The starting design is an antibody Fv that sits against strands and a loop of PA4608, a cyclic diguanosine monophosphate-binding protein from Pseudomonas aeruginosa. Nothing here is measured; all structures and binding effects are computed predictions.

Target: MSDQHDERRRFHRIAFDADSEILQGERRWEVLLHDVSLHGILVGQPQDWNGDPQRPFEARLYLGLDVLIRMEISLAWARDGLLGFECQHIDLDSISHLRRLVELNLGDEELLERELALLVSAHDD

Starting design: VH: QVQLVQSGAEVKKPGASVKVSCKASGYTFTDFTINWMRQAPGQGLEWMGWIDAEDGELTYADKFQGRVTFTLDTSISTAYMELSRLRSDDTAVYYCARQAAGYDSGVIAYWGQGTLVTVSS VL: DVVMTQSPLSLPVTLGQPASISCRSSQSLLDSEGSPALHWYLQKPGQSPQLLIYLAHRRASGVPDRFSGSGSGTDFTLKISRVEAEDVGVYYCMQVLGGLYTFGQGTKLEIK

Computed backbone of the complex, before any changes:
């Protein structure tokens, strides 16, 4: 199994019990988090899902009392009861939290720093 | 691992002042807001105000405006609450507590052990 | 000027039975980001208060799942699905509005 596949599985396990929600305007959906990465999130589609796929969403991941991850995301695909979102913007505090979580799961801080640098660079473009 | 350790119990006479210390550890002191609360014997919790350790911005609850002062010593990660012109009904346990990060809605998460202040003649 | 009303103020409960505590606000408790600015605390005998539920329904770390919170706007409820002896204490709701904080009066939960 590839290192990328193992990283997603370990990261998924850590975040599996975290409260997660998707927001759009005044609408909010509690979702089951399946996977989170520097590039997006994978969630279970909620029963009352009626999000507008042509407008941005916000994800909030409640990973701990001091660890709230906020992402501006766009819906990339929906299939098999799952929603795949791509990260469009992420603030510096949220990047710091994700970096720490990835470090705990990957054990390779240098790889994490390169991934975060690419994410920040793409955002500025 | 977040800890807030408060100074010991105090006995004061009416008209005096008391200064309670709250020493923080296990986190970056200047990144967070400290709240102060009190609880008179047999009564509920009462909010006194907050101070932001980043910039010293603060708010006092109206009831305590003019009698309470919050200060910080960031070199030793310590917050202080001073209450002046003490009365017998200021007898209470005083608490400091730190807010959780990242919430506009003021999540008070980590509490000190409390400091009993007794005001009697 | 926000008024917080808790009910009941005294709650005797038989071990293993459910309990429900209500908190009502005179004003809506949605913050600027649409999150409910209402939190629940438990103060066990002789202890400092501890956070149970934040943002109306989110359990703090280490809080058993028999505790749940619900509500929005002005009406909020804390439920314990099966009361255990360690749940004895005083429960407080607390709201935040405009940077000002208000505790409810407290609900004393006792085993009868």
């Amino acid at each position: 199994m590839s290192d990328q596949h193992d990283e997603r599985r370990r990261f998924h396990r850590i975040a599996f019990d975290a409260d997660s929600e998707i927001l759009q305007g005044e609408r909010r959906w509690e979702v089951l988090l399946h996977d989170v990465s520097l590039h997006g999130i994978l969630v279970g589609q909620p029963q009352d899902w009626n999000g507008d796929p042509q407008r941005p969403f916000e994800a909030r991941l409640y990973l701990g009392l001091d660890v709230l991850i906020r992402m501006e995301i766009s819906l990339a695909w929906a299939r098999d009861g799952l929603l795949g979102f791509e990260c469009q913007h992420i603030d510096l505090d949220s990047i710091s939290h994700l970096r720490r979580l990835v470090e705990l799961n990957l054990g390779d801080e240098e790889l994490l720093e390169r991934e975060l640098a690419l994410l920040v660079s793409a955002h500025d473009d | 691992q977040v800890q807030l350790v408060q100074s010991g119990a105090e006995v004061k006479k009416p008209g005096a002042s008391v200064k309670v210390s709250c020493k923080a550890s296990g986190y970056t002191f200047t990144d967070f807001t400290i709240n102060w609360m009190r609880q008179a014997p047999g009564q509920g919790l009462e909010w006194m105000g907050w101070i932001d350790a980043e910039d010293g911005e603060l708010t006092y609850a109206d009831k305590f405006q003019g009698r309470v002062t919050f200060t910080l010593d960031t070199s030793i990660s310590t917050a202080y609450m001073e209450l002046s012109r003490l009365r017998s009904d200021d007898t209470a346990v005083y608490y400091c507590a730190r807010q959780a990060a990242g919430y506009d809605s003021g999540v008070i998460a980590y509490w000190g052990q409390g400091t009993l202040v007794t005001v009697s003649s | 000027d926000v008024v917080m009303t808790q009910s009941p103020l005294s709650l005797p409960v038989t071990l293993g039975q459910p309990a429900s505590i209500s908190c009502r606000s005179s004003q809506s408790l949605l913050d600027s980001e649409g999150s409910p600015a209402l939190h629940w605390y438990l103060q066990k005998p002789g202890q400092s208060p501890q956070l149970l539920i934040y943002l109306a329904h989110r359990r703090a770390s280490g809080v058993p799942d028999r505790f749940s919170g619900s509500g929005s706007g002005t009406d909020f409820t804390l439920k314990i699905s099966r009361v255990e002896a360690e749940d004895v204490g005083v429960y407080y709701c607390m709201q935040v509005l405009g940077g000002l904080y208000t505790f409810g009066q407290g609900t004393k939960l006792e085993i009868k």

Numbering runs sequentially along each chain. Binder residues are marked VH or VL, and unmarked residues belong to the target.

CDR-H3 grips the loop carrying Leu65 and Asp66, helped by the VL framework. CDR-L1 faces the basic Arg28, Arg60 and Arg70, while CDR-L2 meets Tyr62 and the acidic Asp19, Glu21 and Glu30. Each candidate is compared with the baseline, the best design so far.

Candidate 1 puts isoleucine in place of VH Val107, which grazes Leu65 from CDR-H3. True or false: it binds about as well as the baseline?

Prediction: True, and the baseline stays. Isoleucine also only grazes Leu65, so its extra carbon seems to add little here.

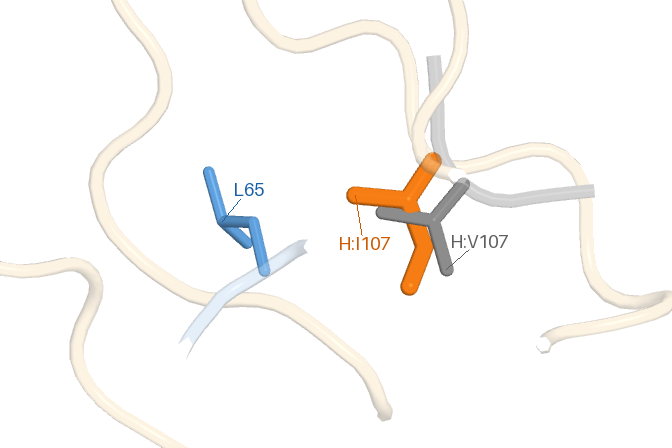
Isoleucine in place of VH Val107 beside Leu65, with the old side chain gray, the new orange and the target blue. Dashes in these pictures mark polar contacts in a single prediction; the discussion ignores those that don't recur across predictions.

Candidate 2 has tyrosine in place of VH Gly102, whose backbone hydrogen-bonds to Arg70, and valine in place of VL Leu30, which has no steady contact. Would this disrupt binding?

Prediction: Yes, binding weakens. Tyrosine reaches Asp66, Leu68, Asp93 and His97, but the Arg70 bond goes and VH Tyr103 loses Leu68. The ring may displace better interactions than it makes.

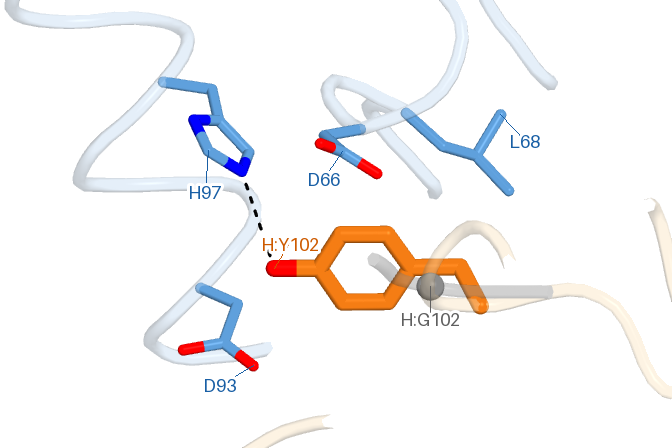
Tyrosine in place of VH Gly102, with Asp66, Leu68, Asp93 and His97.

Candidate 3 has phenylalanine in place of VH Tyr110, which rests against Leu65, and glutamate in place of VL Gly34, whose backbone bonds to Arg28. Is this positive, negative or null for affinity?

Prediction: Strongly negative, most likely. No reliable pose emerges. CDR-L1 may need glycine's flexibility, though the lost hydroxyl could also matter.

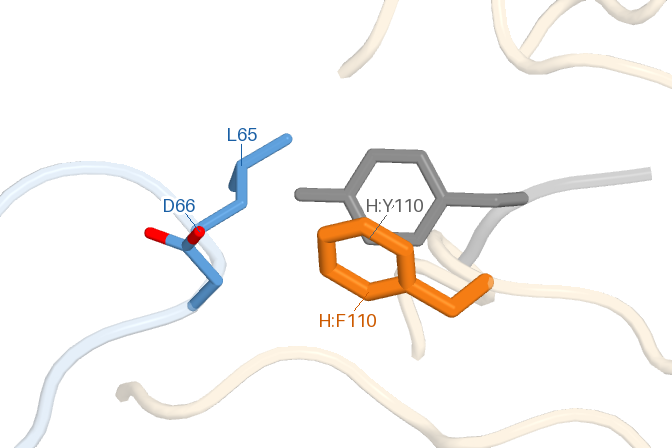
Phenylalanine in place of VH Tyr110, with Leu65 and Asp66.

Candidate 4 has glutamine in place of VL Glu33 and threonine in place of VL His57. The glutamate salt-bridges Arg60 and Arg70 and bonds to Arg28 through its backbone; the histidine hydrogen-bonds to Glu30. Should you expect binding to hold or change?

Prediction: It holds, and the baseline stays. Glutamine makes a backbone bond to Arg60, while threonine has no steady contact. The lost salt bridges and Glu30 bond appear dispensable here.

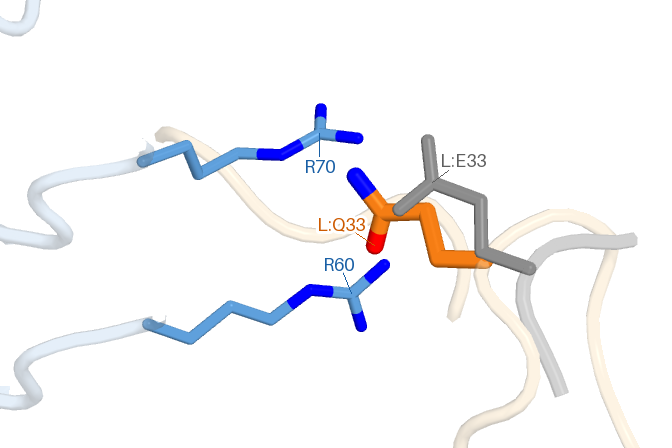
Glutamine in place of VL Glu33, with Arg60 and Arg70.

Candidate 5 changes two partners of Arg70, with phenylalanine in place of VH Gly102 and asparagine in place of VL Glu33. True or false: binding stays about equal?

Prediction: False; it is far worse, with no dependable pose. Added bulk in CDR-H3, shorter reach in CDR-L1, or both could be responsible.

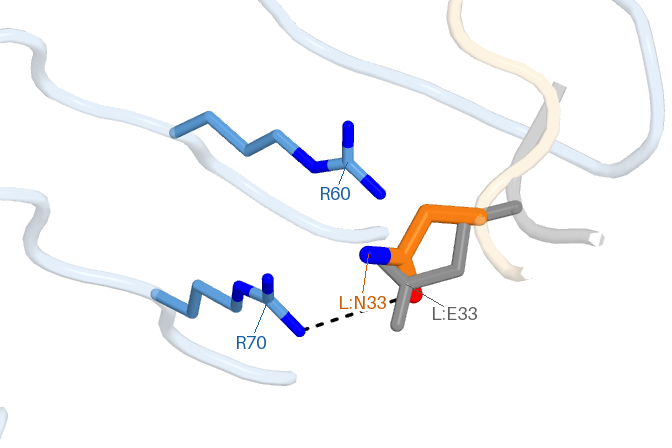
Asparagine in place of VL Glu33, with Arg60 and Arg70.

Candidate 6 has serine in place of VH Ala101, whose backbone bonds to Asp66, and valine in place of VL Ser35, which hydrogen-bonds to Arg28 and Arg60. Would binding suffer?

Prediction: Yes, severely, and the Fv's placement becomes uncertain. Valine has no hydroxyl to offer the arginines, a plausible cause that this pair cannot isolate.

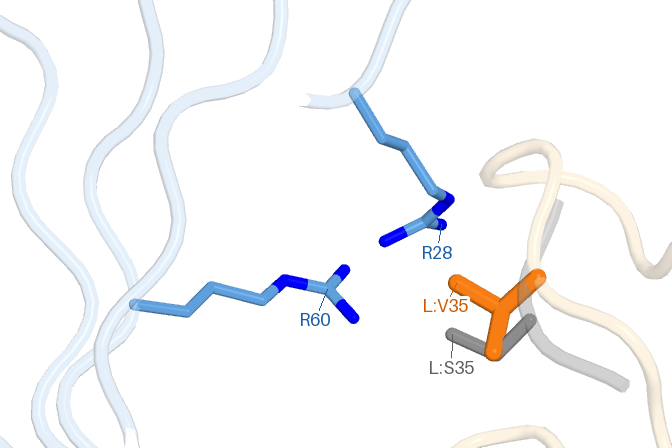
Valine in place of VL Ser35, with Arg28 and Arg60.

Candidate 7 has only tyrosine in place of VL Ser35, the same partner of Arg28 and Arg60. How does it rate for affinity: positive, negative or null?

Prediction: Very negative, most likely, without a convincing pose. A hydroxyl alone is evidently insufficient; the position probably needs to be both small and polar.

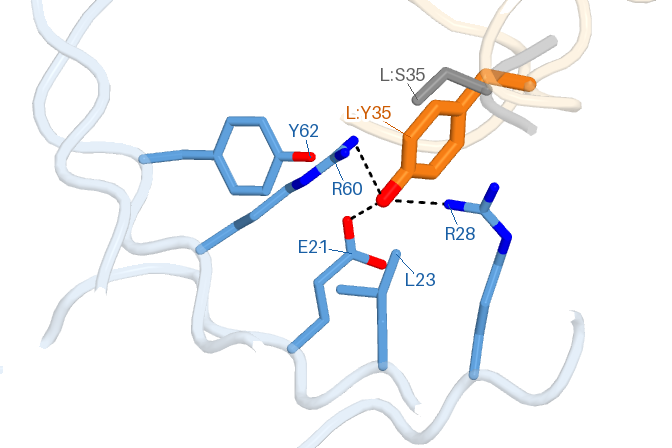
Tyrosine in place of VL Ser35, with Glu21, Leu23, Arg28, Arg60 and Tyr62.

Candidate 8 has phenylalanine in place of VL Tyr54, a framework contact for Leu65, and isoleucine in place of VL Arg58, which lies against Tyr62 and salt-bridges Asp19, Glu21 and Glu30. Does binding stay intact or change?

Prediction: It changes greatly for the worse, leaving no trustworthy pose. Removing the positive charge from that acidic cluster seems the likelier cause, although neither substitution is tested alone.

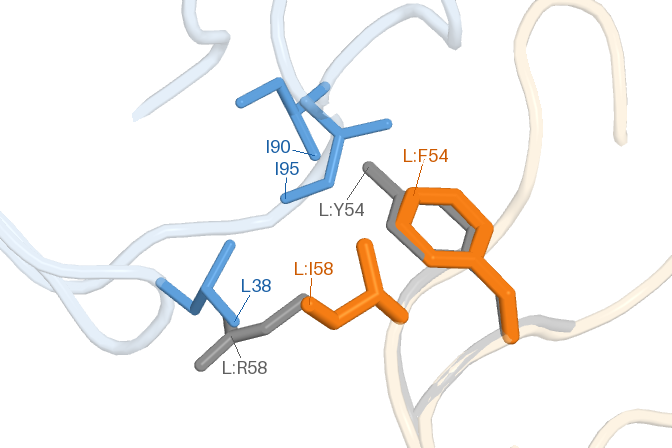
Isoleucine in place of VL Arg58 and phenylalanine in place of VL Tyr54, with Leu38, Ile90 and Ile95, the old binder overlaid on the new pose.

Candidate 9 has arginine in place of VH Ala101, the backbone partner of Asp66, and alanine in place of VL Tyr101, a CDR-L3 residue without steady contact. True or false: it binds much like the baseline?

Prediction: False; it binds better, and both substitutions enter the baseline. Arginine keeps the backbone bond and alanine makes no lasting contact, so the contacts leave the gain unexplained.

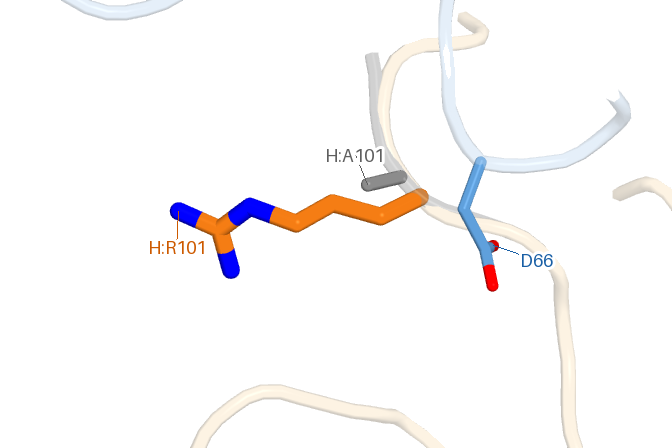
Arginine in place of VH Ala101, with Asp66.

Candidate 10 has asparagine in place of VH Arg98, which salt-bridges Asp66, and aspartate in place of VL Glu33, which now salt-bridges Arg70 and makes a backbone bond to Arg60. Would this disturb binding?

Prediction: Yes, badly, and no pose is secure. Asparagine cannot balance the charge of Asp66, which may explain much of the loss, though aspartate could contribute.

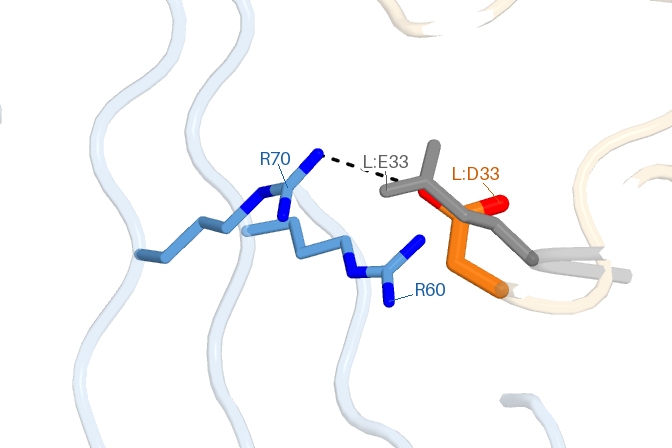
Aspartate in place of VL Glu33, with Arg60 and Arg70.

Candidate 11 has tryptophan in place of VH Gly102 and asparagine in place of VL Glu33, replacing two residues that contact Arg70. Is the effect on affinity positive, negative or null?

Prediction: Heavily negative, most likely. The complex cannot be placed reliably, echoing candidate 5 and suggesting that a large ring and a shortened side chain suit these positions poorly together.

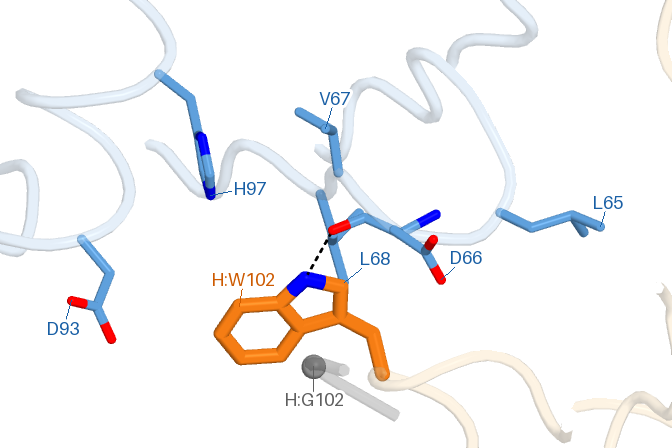
Tryptophan in place of VH Gly102, with Leu65, Asp66, Val67, Leu68, Asp93 and His97.

Candidate 12 has arginine in place of VH Asp104 in CDR-H3 and glycine in place of VL Val96 in CDR-L3. Neither original residue steadily touches the target. Should you expect binding to change?

Prediction: Yes, for the better, and both substitutions join the baseline. Neither new residue makes steady contact, but VL Leu55 regains its packing against Tyr62. The benefit may be indirect, through loop shape or overall charge.

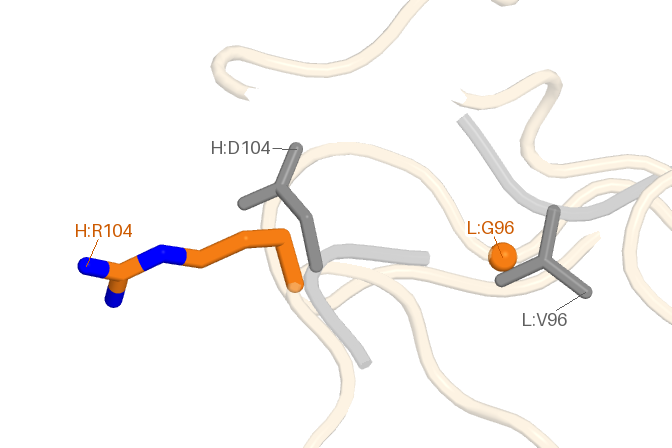
Arginine in place of VH Asp104 and glycine in place of VL Val96, with no target residue near enough to draw.

Candidate 13 has alanine in place of VH Arg101, which now salt-bridges Asp93 besides bonding to Asp66, and phenylalanine in place of VH Gly102, the backbone partner of Arg70. True or false: binding is about unchanged?

Prediction: False; it is worse. Both backbone bonds survive and the ring meets Asp66, Leu68, Asp93 and His97. However, the Asp93 bridge goes, and Leu65 loses its VH Tyr103 hydrogen bond and VH Ala109 packing. Again, bulk may unsettle the loop.

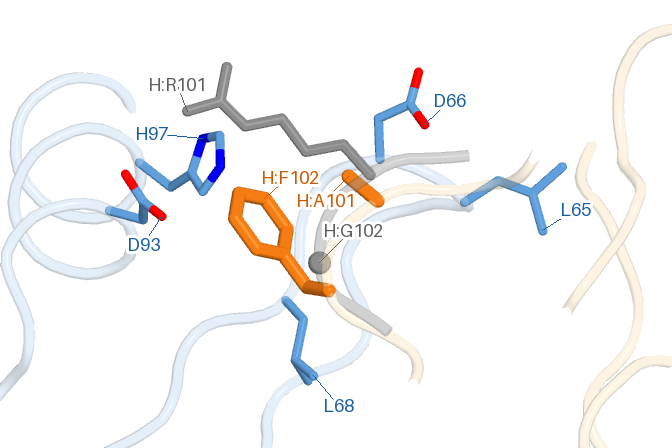
Phenylalanine in place of VH Gly102 and alanine in place of VH Arg101, with Leu65, Asp66, Leu68, Asp93 and His97.

Candidate 14 has aspartate in place of VL Glu33, which engages Arg60 and Arg70, and isoleucine in place of VL Tyr54, which presses against Leu65. Would binding be disrupted?

Prediction: Yes, it weakens. Aspartate bridges both arginines, but isoleucine hardly reaches Leu65. The pose shifts, and VH Arg101 loses its Asp66 bond. The flat aromatic ring may help seat Leu65.

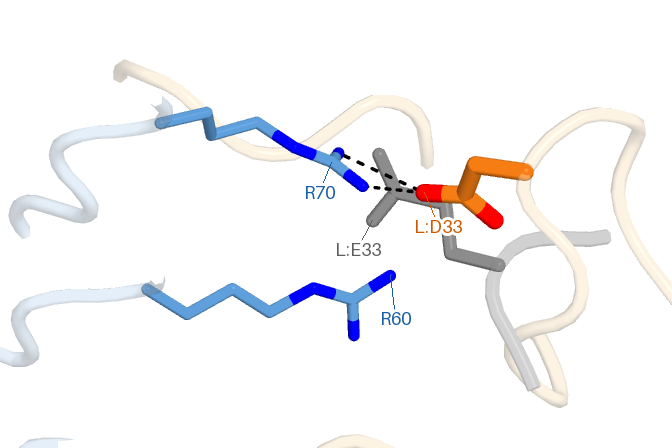
Aspartate in place of VL Glu33, with Arg60 and Arg70.

Candidate 15 has alanine in place of VH Arg101, partner of Asp66 and Asp93, and serine in place of VL His57, partner of Glu30. Would you rate this positive, negative or null for affinity?

Prediction: Null, most likely, so the baseline stands. The Asp66 backbone bond persists while the Asp93 and Glu30 contacts vanish, suggesting that neither original side chain is essential.

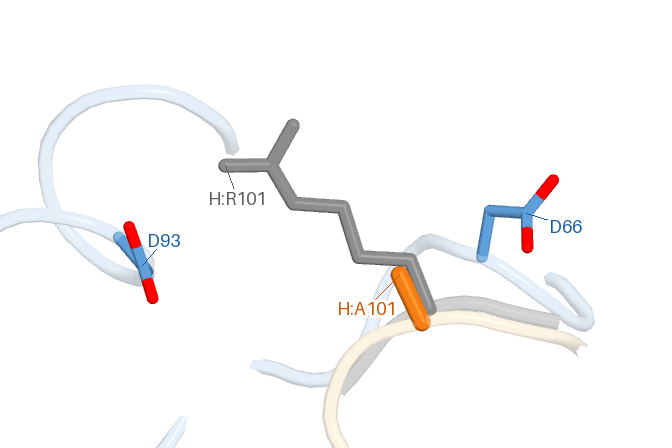
Alanine in place of VH Arg101, with Asp66 and Asp93.

Candidate 16 has histidine in place of VH Arg98, the salt-bridge partner of Asp66, and methionine in place of VH Ala109, which touches Leu65. Is binding left intact or changed?

Prediction: Changed, much for the worse, with no credible pose. Histidine is shorter and mostly neutral, and methionine may crowd Leu65; either could loosen the grip on this loop.

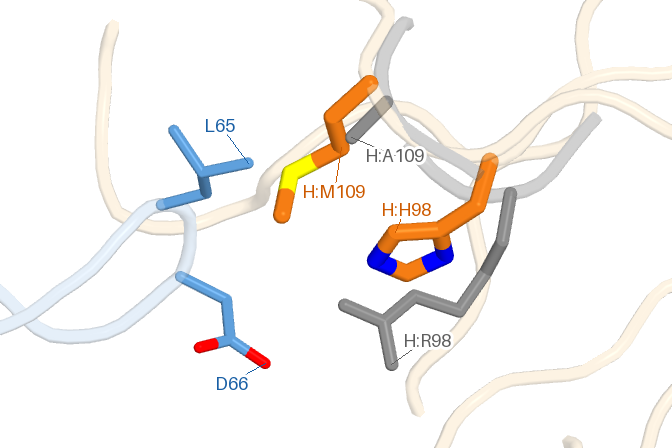
Methionine in place of VH Ala109 and histidine in place of VH Arg98, with Leu65 and Asp66.

Candidate 17 has aspartate in place of VL Glu33, which contacts Arg60 and Arg70, and lysine in place of VL Arg58, which contacts Tyr62 and the acidic cluster. True or false: it matches the baseline?

Prediction: False; it binds worse. Aspartate keeps the Arg70 bridge, and lysine keeps Asp19, Glu21 and Tyr62 but misses Glu30. VL Gly34 also loses Arg28. With both charges preserved, reach and shape probably matter.

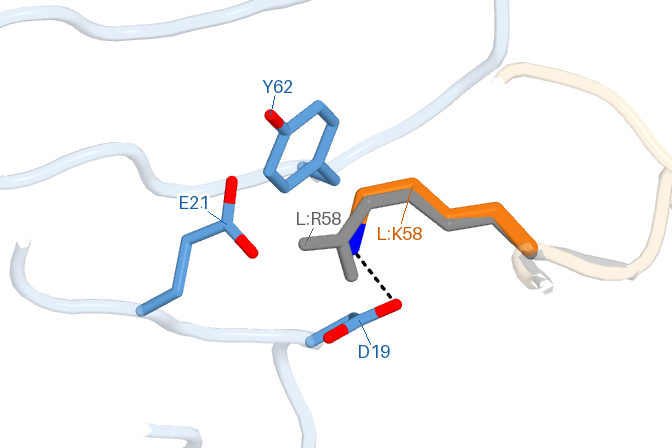
Lysine in place of VL Arg58, with Asp19, Glu21 and Tyr62, the old binder overlaid on the new pose.

Candidate 18 puts isoleucine in place of VH Val107, which still only brushes Leu65. Would it disrupt binding in this baseline?

Prediction: No, binding improves slightly, and the substitution is kept. Isoleucine likewise just brushes Leu65, and VH Ala109 loses its contact there, so the contacts do not explain this small gain.

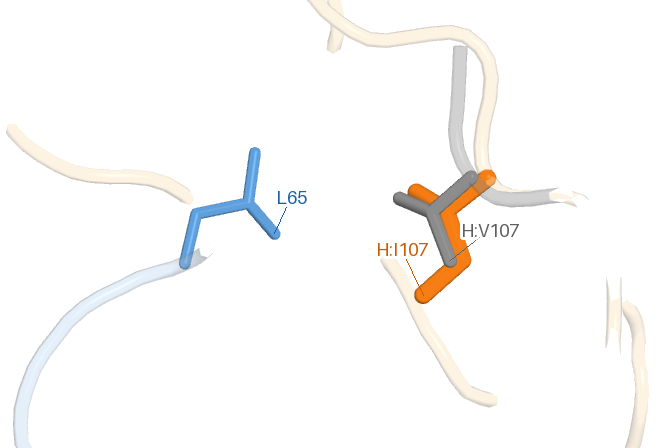
Isoleucine in place of VH Val107, with Leu65.

Candidate 18 is the best design overall, carrying VH Arg101, VH Arg104, VH Ile107, VL Gly96 and VL Ala101. It is predicted to bind far better than the start, with moderate confidence in the modelled interface.

Final design: VH: QVQLVQSGAEVKKPGASVKVSCKASGYTFTDFTINWMRQAPGQGLEWMGWIDAEDGELTYADKFQGRVTFTLDTSISTAYMELSRLRSDDTAVYYCARQARGYRSGIIAYWGQGTLVTVSS VL: DVVMTQSPLSLPVTLGQPASISCRSSQSLLDSEGSPALHWYLQKPGQSPQLLIYLAHRRASGVPDRFSGSGSGTDFTLKISRVEAEDVGVYYCMQGLGGLATFGQGTKLEIK

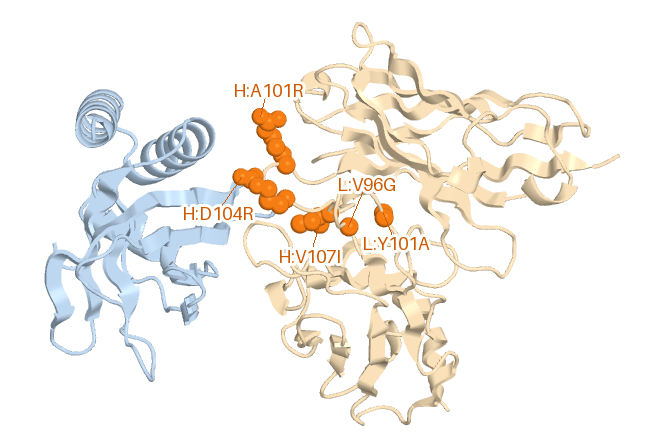
The final complex, with the target pale blue, the binder pale orange and side chains that differ from the start as orange spheres.

The predictions favor a binder that surrounds Leu65 with nonpolar and aromatic side chains, here VH Ala100, VH Tyr103, VH Tyr110, VL Leu51 and VL Tyr54. They also favor keeping VH Arg98 opposite Asp66 and VL Arg58 opposite the acidic cluster, though the evidence comes from paired substitutions.

Near the target's arginines, they favor small residues at VH Gly102, VL Gly34 and VL Ser35. At VL Glu33, length may matter more than charge: glutamine is tolerated, whereas aspartate and asparagine appear only in losing pairs. VL His57 and VH Arg101 look replaceable.

The predicted gains come from CDR-H3 and CDR-L3 side chains with little direct contact, making those the positions to vary. Avoid aromatic rings in place of VH Gly102, bulk in place of VL Ser35, and shorter or neutral replacements for VH Arg98 and VL Arg58.